# Recognition of the pilot lipoprotein EptO by a nanobody

The target was EptO, a GspS family pilot lipoprotein of the Escherichia coli type II secretion system.

Target sequence: STVPPSEQLEKMASIVSATRYLKMRCNRSDLPDEQSILNVANRIAIGKGWQSLTQEDIRKHSDDIYVRLTRDSTPEYIKCREFNRRLVPFIGELLARGRG

Starting nanobody (VHH) sequence: QVQLQESGGGLVQPGGSLRLSCTASESISSFRAMGWYRQISGKERELVARIQISYFFTDYSDSVKGRFTITRDNTKNTVYLQMNSLKRGDTAVYYCNAERYRSDKRYDIWGQGTQVTVSS

Folding the sequences together gives this model.
Amino acid sequence: STVPPSEQLEKMASIVSATRYLKMRCNRSDLPDEQSILNVANRIAIGKGWQSLTQEDIRKHSDDIYVRLTRDSTPEYIKCREFNRRLVPFIGELLARGRG
Amino acid sequence: QVQLQESGGGLVQPGGSLRLSCTASESISSFRAMGWYRQISGKERELVARIQISYFFTDYSDSVKGRFTITRDNTKNTVYLQMNSLKRGDTAVYYCNAERYRSDKRYDIWGQGTQVTVSS
Repeated sequence: STVPPSEQLEKMASIVSATRYLKMRCNRSDLPDEQSILNVANRIAIGKGWQSLTQEDIRKHSDDIYVRLTRDSTPEYIKCREFNRRLVPFIGELLARGRG
Repeated sequence: QVQLQESGGGLVQPGGSLRLSCTASESISSFRAMGWYRQISGKERELVARIQISYFFTDYSDSVKGRFTITRDNTKNTVYLQMNSLKRGDTAVYYCNAERYRSDKRYDIWGQGTQVTVSS
């Protein structure tokens, strides 16, 4: 079964937004800037065959998700713990690219 | 005061499919997560699937991975559980759950449950 484009966007934008949250709110200053995050997210989307997504679409949707994350009443330490756990593979890609 | 209404349960043969729905009596944007737990007769209630409301992260128990899919429609205040390739071991009462935090405390809201029976 094929993942519909709207779900493809939601998944990638969530990864981007959660990574930005780690950088801005969870003391992960080691993470690179937003453009680097978007470049890696876009590369992963292409590798999954999700070629209809553009970086601009991902960026715009990730901004919307980020607003929701900041308004979410879940304690910040829980969000930070969850995102650090869930994003291990993605962060690995980010940091490997930053070295190269 | 928040109420969760489940629907979609029933009797199905092994290998069959069912789609469960859970509709909240208010906007689900206030919840951290919604999901499904099940209680197999004689056992404790266990997580089946959970979806975060503000972002698209999901959790599945190992026993259902690859067979069940949780989705949400925020405009309808509804979460869905698509259950494919059903096995006799999936027979259980399935409960909708919603969770949120207030003053650093977790609050859980439960539906009444819907019976799923997998039998030939």

The site combined a helical surface with the target loop from D72 to P75. The binder's CDR2 lay against the helices, among hydrophobic target residues such as L69 and F83 and charged ones such as R68 and R86. CDR1 and CDR3 reached the loop, and binder framework residue R72 formed a salt bridge with target E10.

All structures and binding changes here were computed, not observed. Residues are numbered sequentially along each chain, not by an antibody scheme. Every substitution was made in the binder, on the best design so far, called the baseline.

## Round 1: R32Y, Q52H, F57K and Y101N

In the starting binder, R32 touched target T74 and paired with E82, while Q52 grazed target R86. F57 rested against target S14, I15, A18, F83 and R86. Y101 covered target T74, P75 and I78 and made a backbone hydrogen bond with S73.

Once R32Y, Q52H, F57K and Y101N were in the sequence, predicted affinity was far lower, and the starting design was kept. The variant could not be placed reliably. Removing a salt bridge and putting a charge beside hydrophobic residues may both have hurt, but their effects could not be separated.

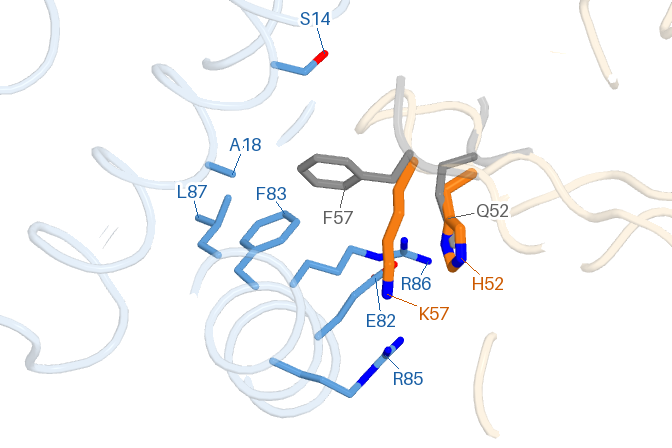
F57K and Q52H are overlaid on the earlier pose near target S14, A18, E82, F83 and R86, with old side chains gray, new ones orange and target residues blue. Here and below, any dashes link polar atoms that lie close in one sampled model; some don't hold up in repeat predictions, and the text doesn't count them.

## Round 2: R32N, Y55K, F57L and D59K

Besides R32 and F57, this round altered Y55, which lay against target L69 and F83, and D59, which formed a salt bridge with target R86.

Together, the substitutions greatly impaired predicted binding and were discarded. No dependable pose emerged. Aromatic surface and complementary charges had been removed together, so no single change could be blamed.

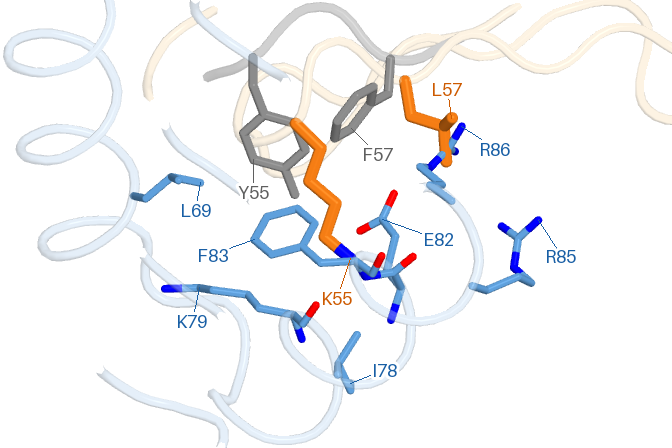
F57L and Y55K are overlaid on the earlier pose near target L69, E82, F83 and R86.

## Round 3: D59L

D59L replaced the carboxylate paired with target R86 by a hydrocarbon side chain of similar shape.

Relative to the baseline, D59L made the modelled interaction much weaker, and it was dropped. Leucine found no lasting contact, and the binder shifted. This suggested that the charge pair helped hold the nanobody in position.

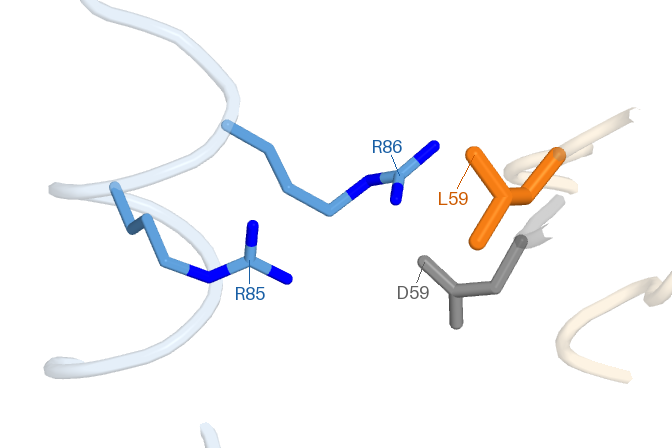
D59L is shown beside target R85 and R86.

## Round 4: S54E

Binder S54 made a backbone hydrogen bond with target R68. S54E placed a longer, acidic side chain beside that arginine.

Introducing S54E loosened the predicted grip on the target, so serine stayed. Glutamate formed a salt bridge with target R68 in place of the hydrogen bond. The new pair may not have repaid the cost of desolvating and ordering a flexible, charged side chain.

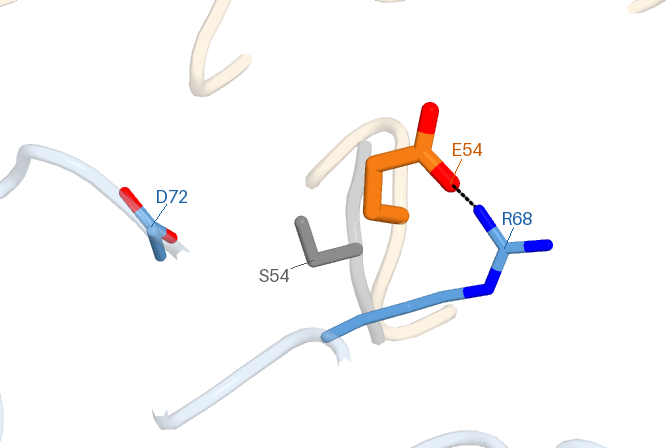
S54E is shown with target R68 and D72.

## Round 5: Q52K

Binder Q52 made only glancing contact with target R86. Q52K exchanged its neutral amide for a positive charge.

The computed interaction benefited, and the Q52K variant became the baseline. Lysine formed a salt bridge with target E82, although it also lay near the positive target R86. The attraction apparently outweighed the repulsion.

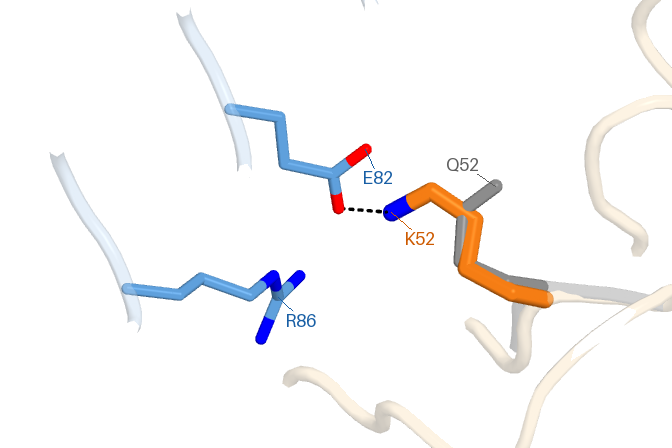
Q52K is shown with target E82 and R86.

## Round 6: S54K

In this baseline, S54 hydrogen-bonded to target D72 and kept its backbone bond with target R68. S54K introduced a long, basic side chain.

The substitution severely compromised predicted affinity and was set aside. With no reliable pose, its contacts were unknown. Since both glutamate and lysine had fared worse than serine, the position probably favored a small residue, with repulsion from target R68 perhaps adding to lysine's penalty.

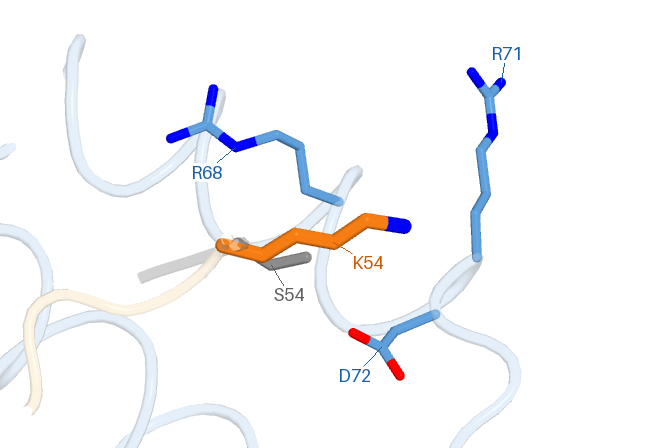
S54K is overlaid on the earlier pose near target R68, R71 and D72.

## Round 7: D59K

D59K reversed the charge of the binder residue paired with target R86.

With D59K in the sequence, expected affinity was far lower, and aspartate was retained. Lysine held no stable contact, the pose moved, and binder S54 lost its backbone hydrogen bond with target R68. Taken with D59L, this pointed to a need for negative charge at position 59.

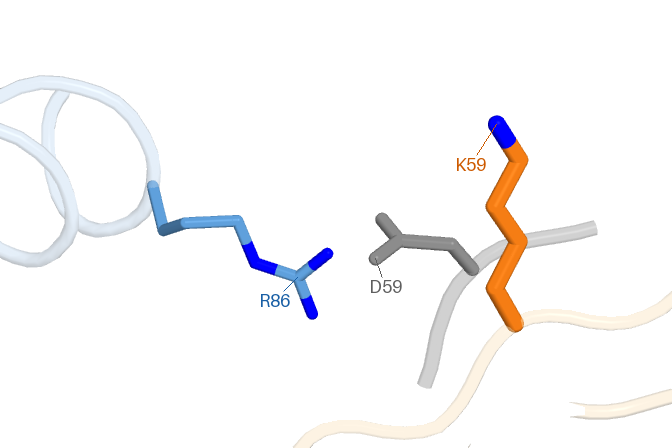
D59K is shown beside target R86.

## Round 8: K52P

Binder K52 paired with target E82, close to target R86. K52P replaced it with an uncharged, rigid ring.

K52P sharply impaired modelled binding, so lysine remained. The variant had no trustworthy placement. Proline could not supply the salt bridge, and its restricted backbone may also have distorted CDR2.

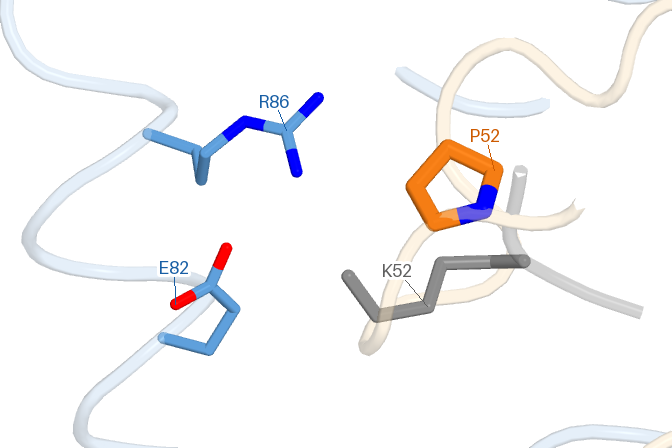
K52P is shown with target E82 and R86.

## Round 9: F56Y

Binder F56 lay across target E7, E10 and K11 and made a backbone hydrogen bond with target S14. F56Y added a hydroxyl to the ring.

Compared with the baseline, F56Y made the predicted interaction stronger, and it was carried forward. Tyrosine kept the same partners, so the contacts did not explain the gain. A more polar ring may simply have suited these charged surroundings.

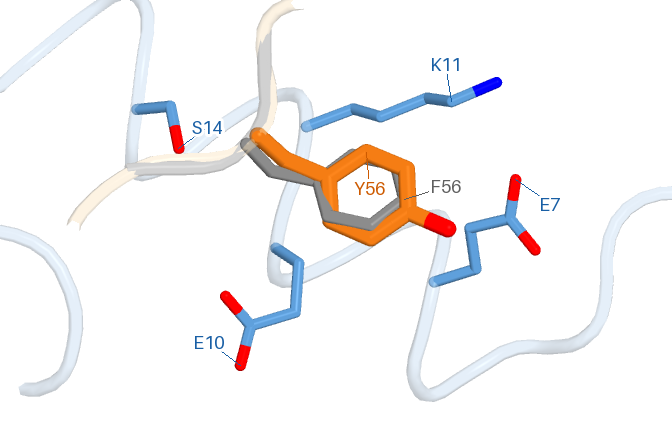
F56Y is shown against target E7, E10, K11 and S14.

## Round 10: D104Y

In CDR3, D104 rested against target P75. D104Y exchanged this short acid for a bulky aromatic residue.

Grafting D104Y onto the baseline greatly loosened its modelled grip, and the change was rejected. The binder shifted, with tyrosine now against target P4 and P5. The ring may have fitted poorly beside the loop and favored a less complementary orientation.

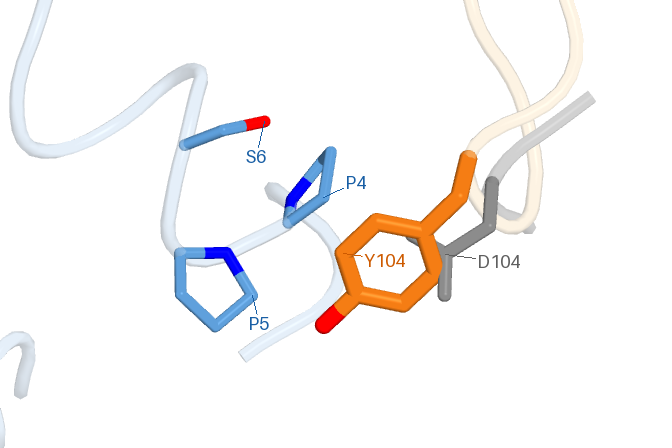
D104Y is shown near target P4, P5 and S6, with the old binder overlaid on the new pose.

## Round 11: R32K, Y55N, Y56D and F57G

Binder R32 contacted target T74 and E82, and Y55 met target L69 and F83 while hydrogen-bonding to E82. Y56 lay along target E7, E10, K11 and S14, and F57 against target S14, A18, F83 and R86.

The predicted interaction suffered heavily, and the baseline stood. No credible pose was found. Stripping the consecutive aromatic rings from CDR2 probably removed much of its packing surface, although no substitution was tested alone.

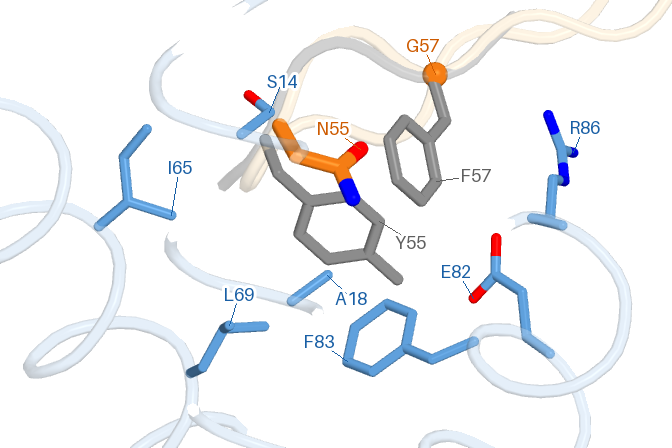
F57G and Y55N are overlaid on the earlier pose near target S14, A18, L69, E82, F83 and R86.

## Round 12: S30Y, K52R, R100T and D104G

Binder S30 and R100 had no persistent target contacts. K52 paired with target E82, and D104 touched target P75.

The combined substitutions boosted predicted affinity, and all entered the baseline. Y30 lay against target S73 and formed hydrogen bonds with it, including one between the backbones. T100 also hydrogen-bonded to that serine. R52 preserved the bridge to target E82, still near R86, while G104 only brushed target P75.

Elsewhere, binder S54 again bonded to target D72, Y55 and F57 gained packing against target E82, and F57 left target S14. Closer engagement of the loop was a plausible explanation, but the gain belonged to the whole set.

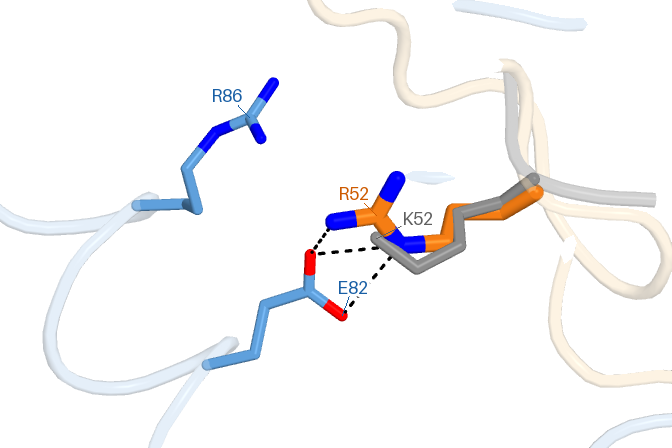
K52R is shown with target E82 and R86.

## Round 13: Y30F, R52H, F57I and T100S

Binder Y30 and T100 both engaged target S73. R52 paired with target E82, and F57 rested on target E82, F83 and R86.

Once these substitutions were in place, computed affinity was much lower, and none was kept. F30 and S100 made no sustained contact. H52 offered target E82 a hydrogen bond instead of a salt bridge, and I57 retained only target F83 and R86. Binder R32 gained a hydrogen bond to target T74, but S54 lost its bond to target D72 and Y55 its hold on target E82. The decline probably reflected these accumulated losses.

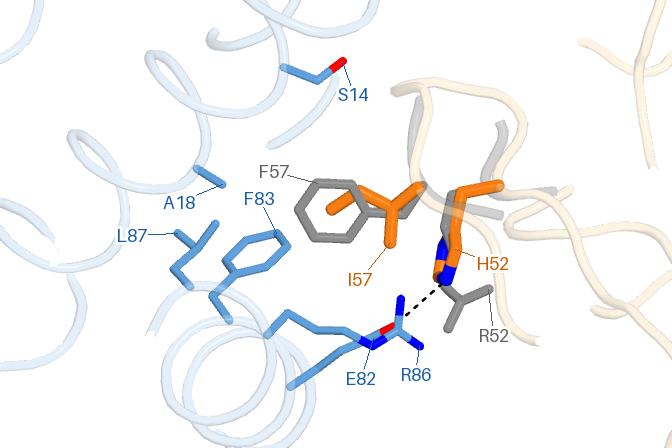
F57I and R52H are shown near target S14, A18, E82, F83 and R86.

## Round 14: T58Y

Binder T58 made a backbone hydrogen bond with target R86. T58Y considerably enlarged its side chain.

T58Y impaired predicted binding, so threonine stayed. Tyrosine kept the backbone bond and reached target K11, but binder F57 lost contact with target E82, and binder R72 lost its salt bridge to target E10. The added packing apparently did not compensate.

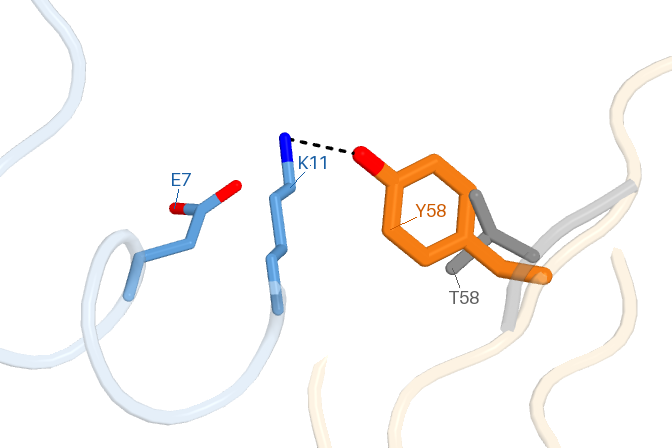
T58Y is shown with target E7 and K11.

## Round 15: I53H

Binder I53 made only marginal contact with target R68. I53H replaced its branched hydrocarbon with a polar ring.

Relative to the baseline, I53H made the computed interaction far weaker, and it was discarded. Histidine touched target R68 just as lightly. Binder F57 regained target S14, but S54 lost packing against target R68, and target S73 lost both its backbone-to-backbone bond with binder Y30 and its bond with T100. Isoleucine may therefore have supported the shape of the binding loops.

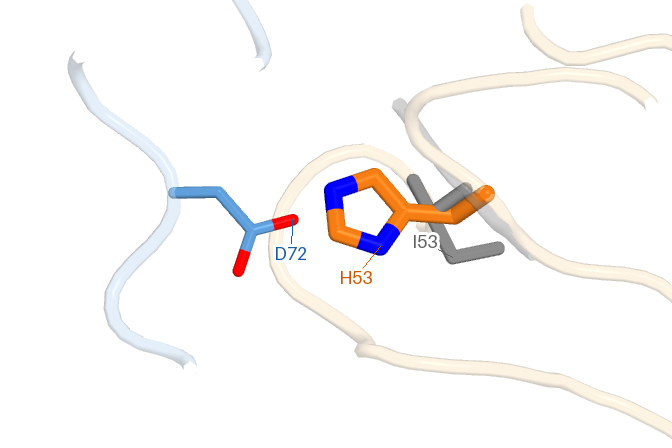
I53H is shown near target D72.

## Round 16: F57D

Binder F57 lay against target E82, F83 and R86. F57D exchanged the ring for a small acid.

Placing F57D in the baseline greatly loosened its predicted grip, and phenylalanine was retained. Aspartate touched target R86 and formed a salt bridge with it, but the pose shifted. Binder Y55 lost target E82 and gained S14, while binder R32 left target T74. A charge pair seemingly could not replace the aromatic packing.

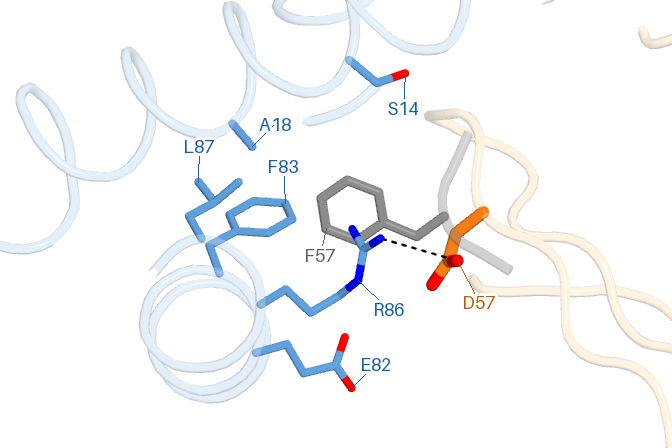
F57D is shown among target S14, A18, E82, F83, R86 and L87.

## Round 17: Y55A, Y56S, F57L and Y101A

Binder Y55 and F57 met the patch around target E82 and F83, and Y56 covered target E7, E10 and K11. Y101 lay along target S73, T74, P75 and I78.

The modelled interaction suffered greatly, and the baseline was unchanged. The variant could not be positioned with confidence. Smaller side chains presumably failed to replace the rings' broad surfaces, though their individual contributions remained unresolved.

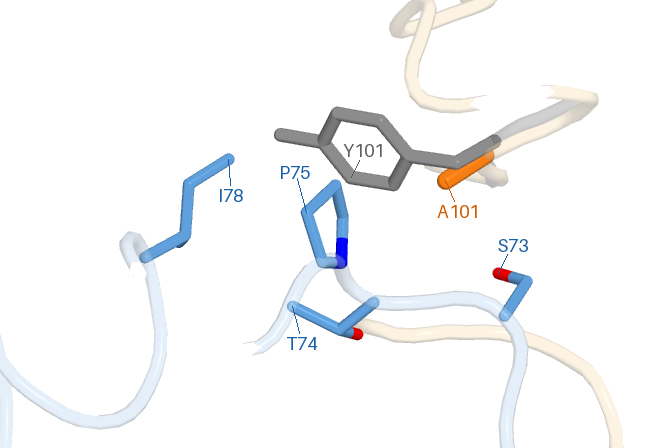
Y101A is overlaid on the earlier pose near target S73, T74, P75 and I78.

## The resulting design

The best design came from round 12 and carried S30Y, Q52R, F56Y, R100T and D104G relative to the start. Its predicted binding was far better than the starting design's, and its interface was modelled with confidence.

Final sequence: QVQLQESGGGLVQPGGSLRLSCTASESISYFRAMGWYRQISGKERELVARIRISYYFTDYSDSVKGRFTITRDNTKNTVYLQMNSLKRGDTAVYYCNAETYRSGKRYDIWGQGTQVTVSS

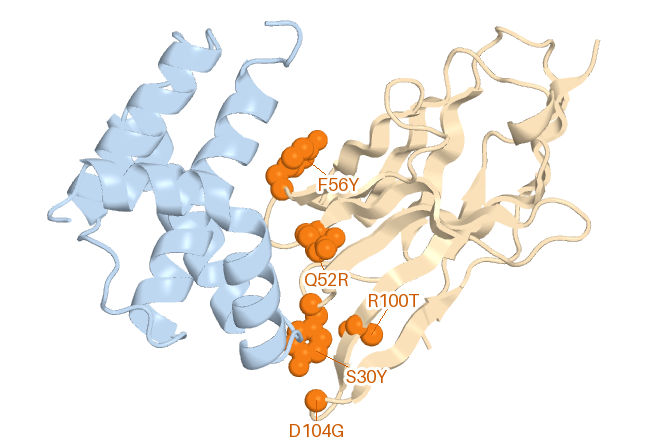
The final complex is shown with the target pale blue, the binder pale orange and side chains that differ from the start as orange spheres.

## What EptO wants from a binder

The predictions favored an aromatic CDR2 flanked by complementary charges. Binder Y55 and F57 covered the patch around target F83, while tyrosine at 56 suited target E7, E10 and K11 better than phenylalanine. Basic residues at binder positions 32 and 52 paired with target E82, aspartate at 59 with target R86, and framework R72 with target E10. Single substitutions supported the preferences at 52, 56, 57 and 59 directly.

At the target loop, the favored design gathered Y30, T100 and Y101 around target S73 and had glycine at 104, although the evidence for these came only from combined changes. The predictions also preferred a small serine at binder position 54, isoleucine at 53 and threonine at 58.

They disfavored removing the CDR2 rings or the acid at 59, and placing proline at 52, histidine at 53, long charged residues at 54, or tyrosine at 58 or 104. At 54, 57 and 58, a new contact gained at the expense of existing ones left predicted binding weaker.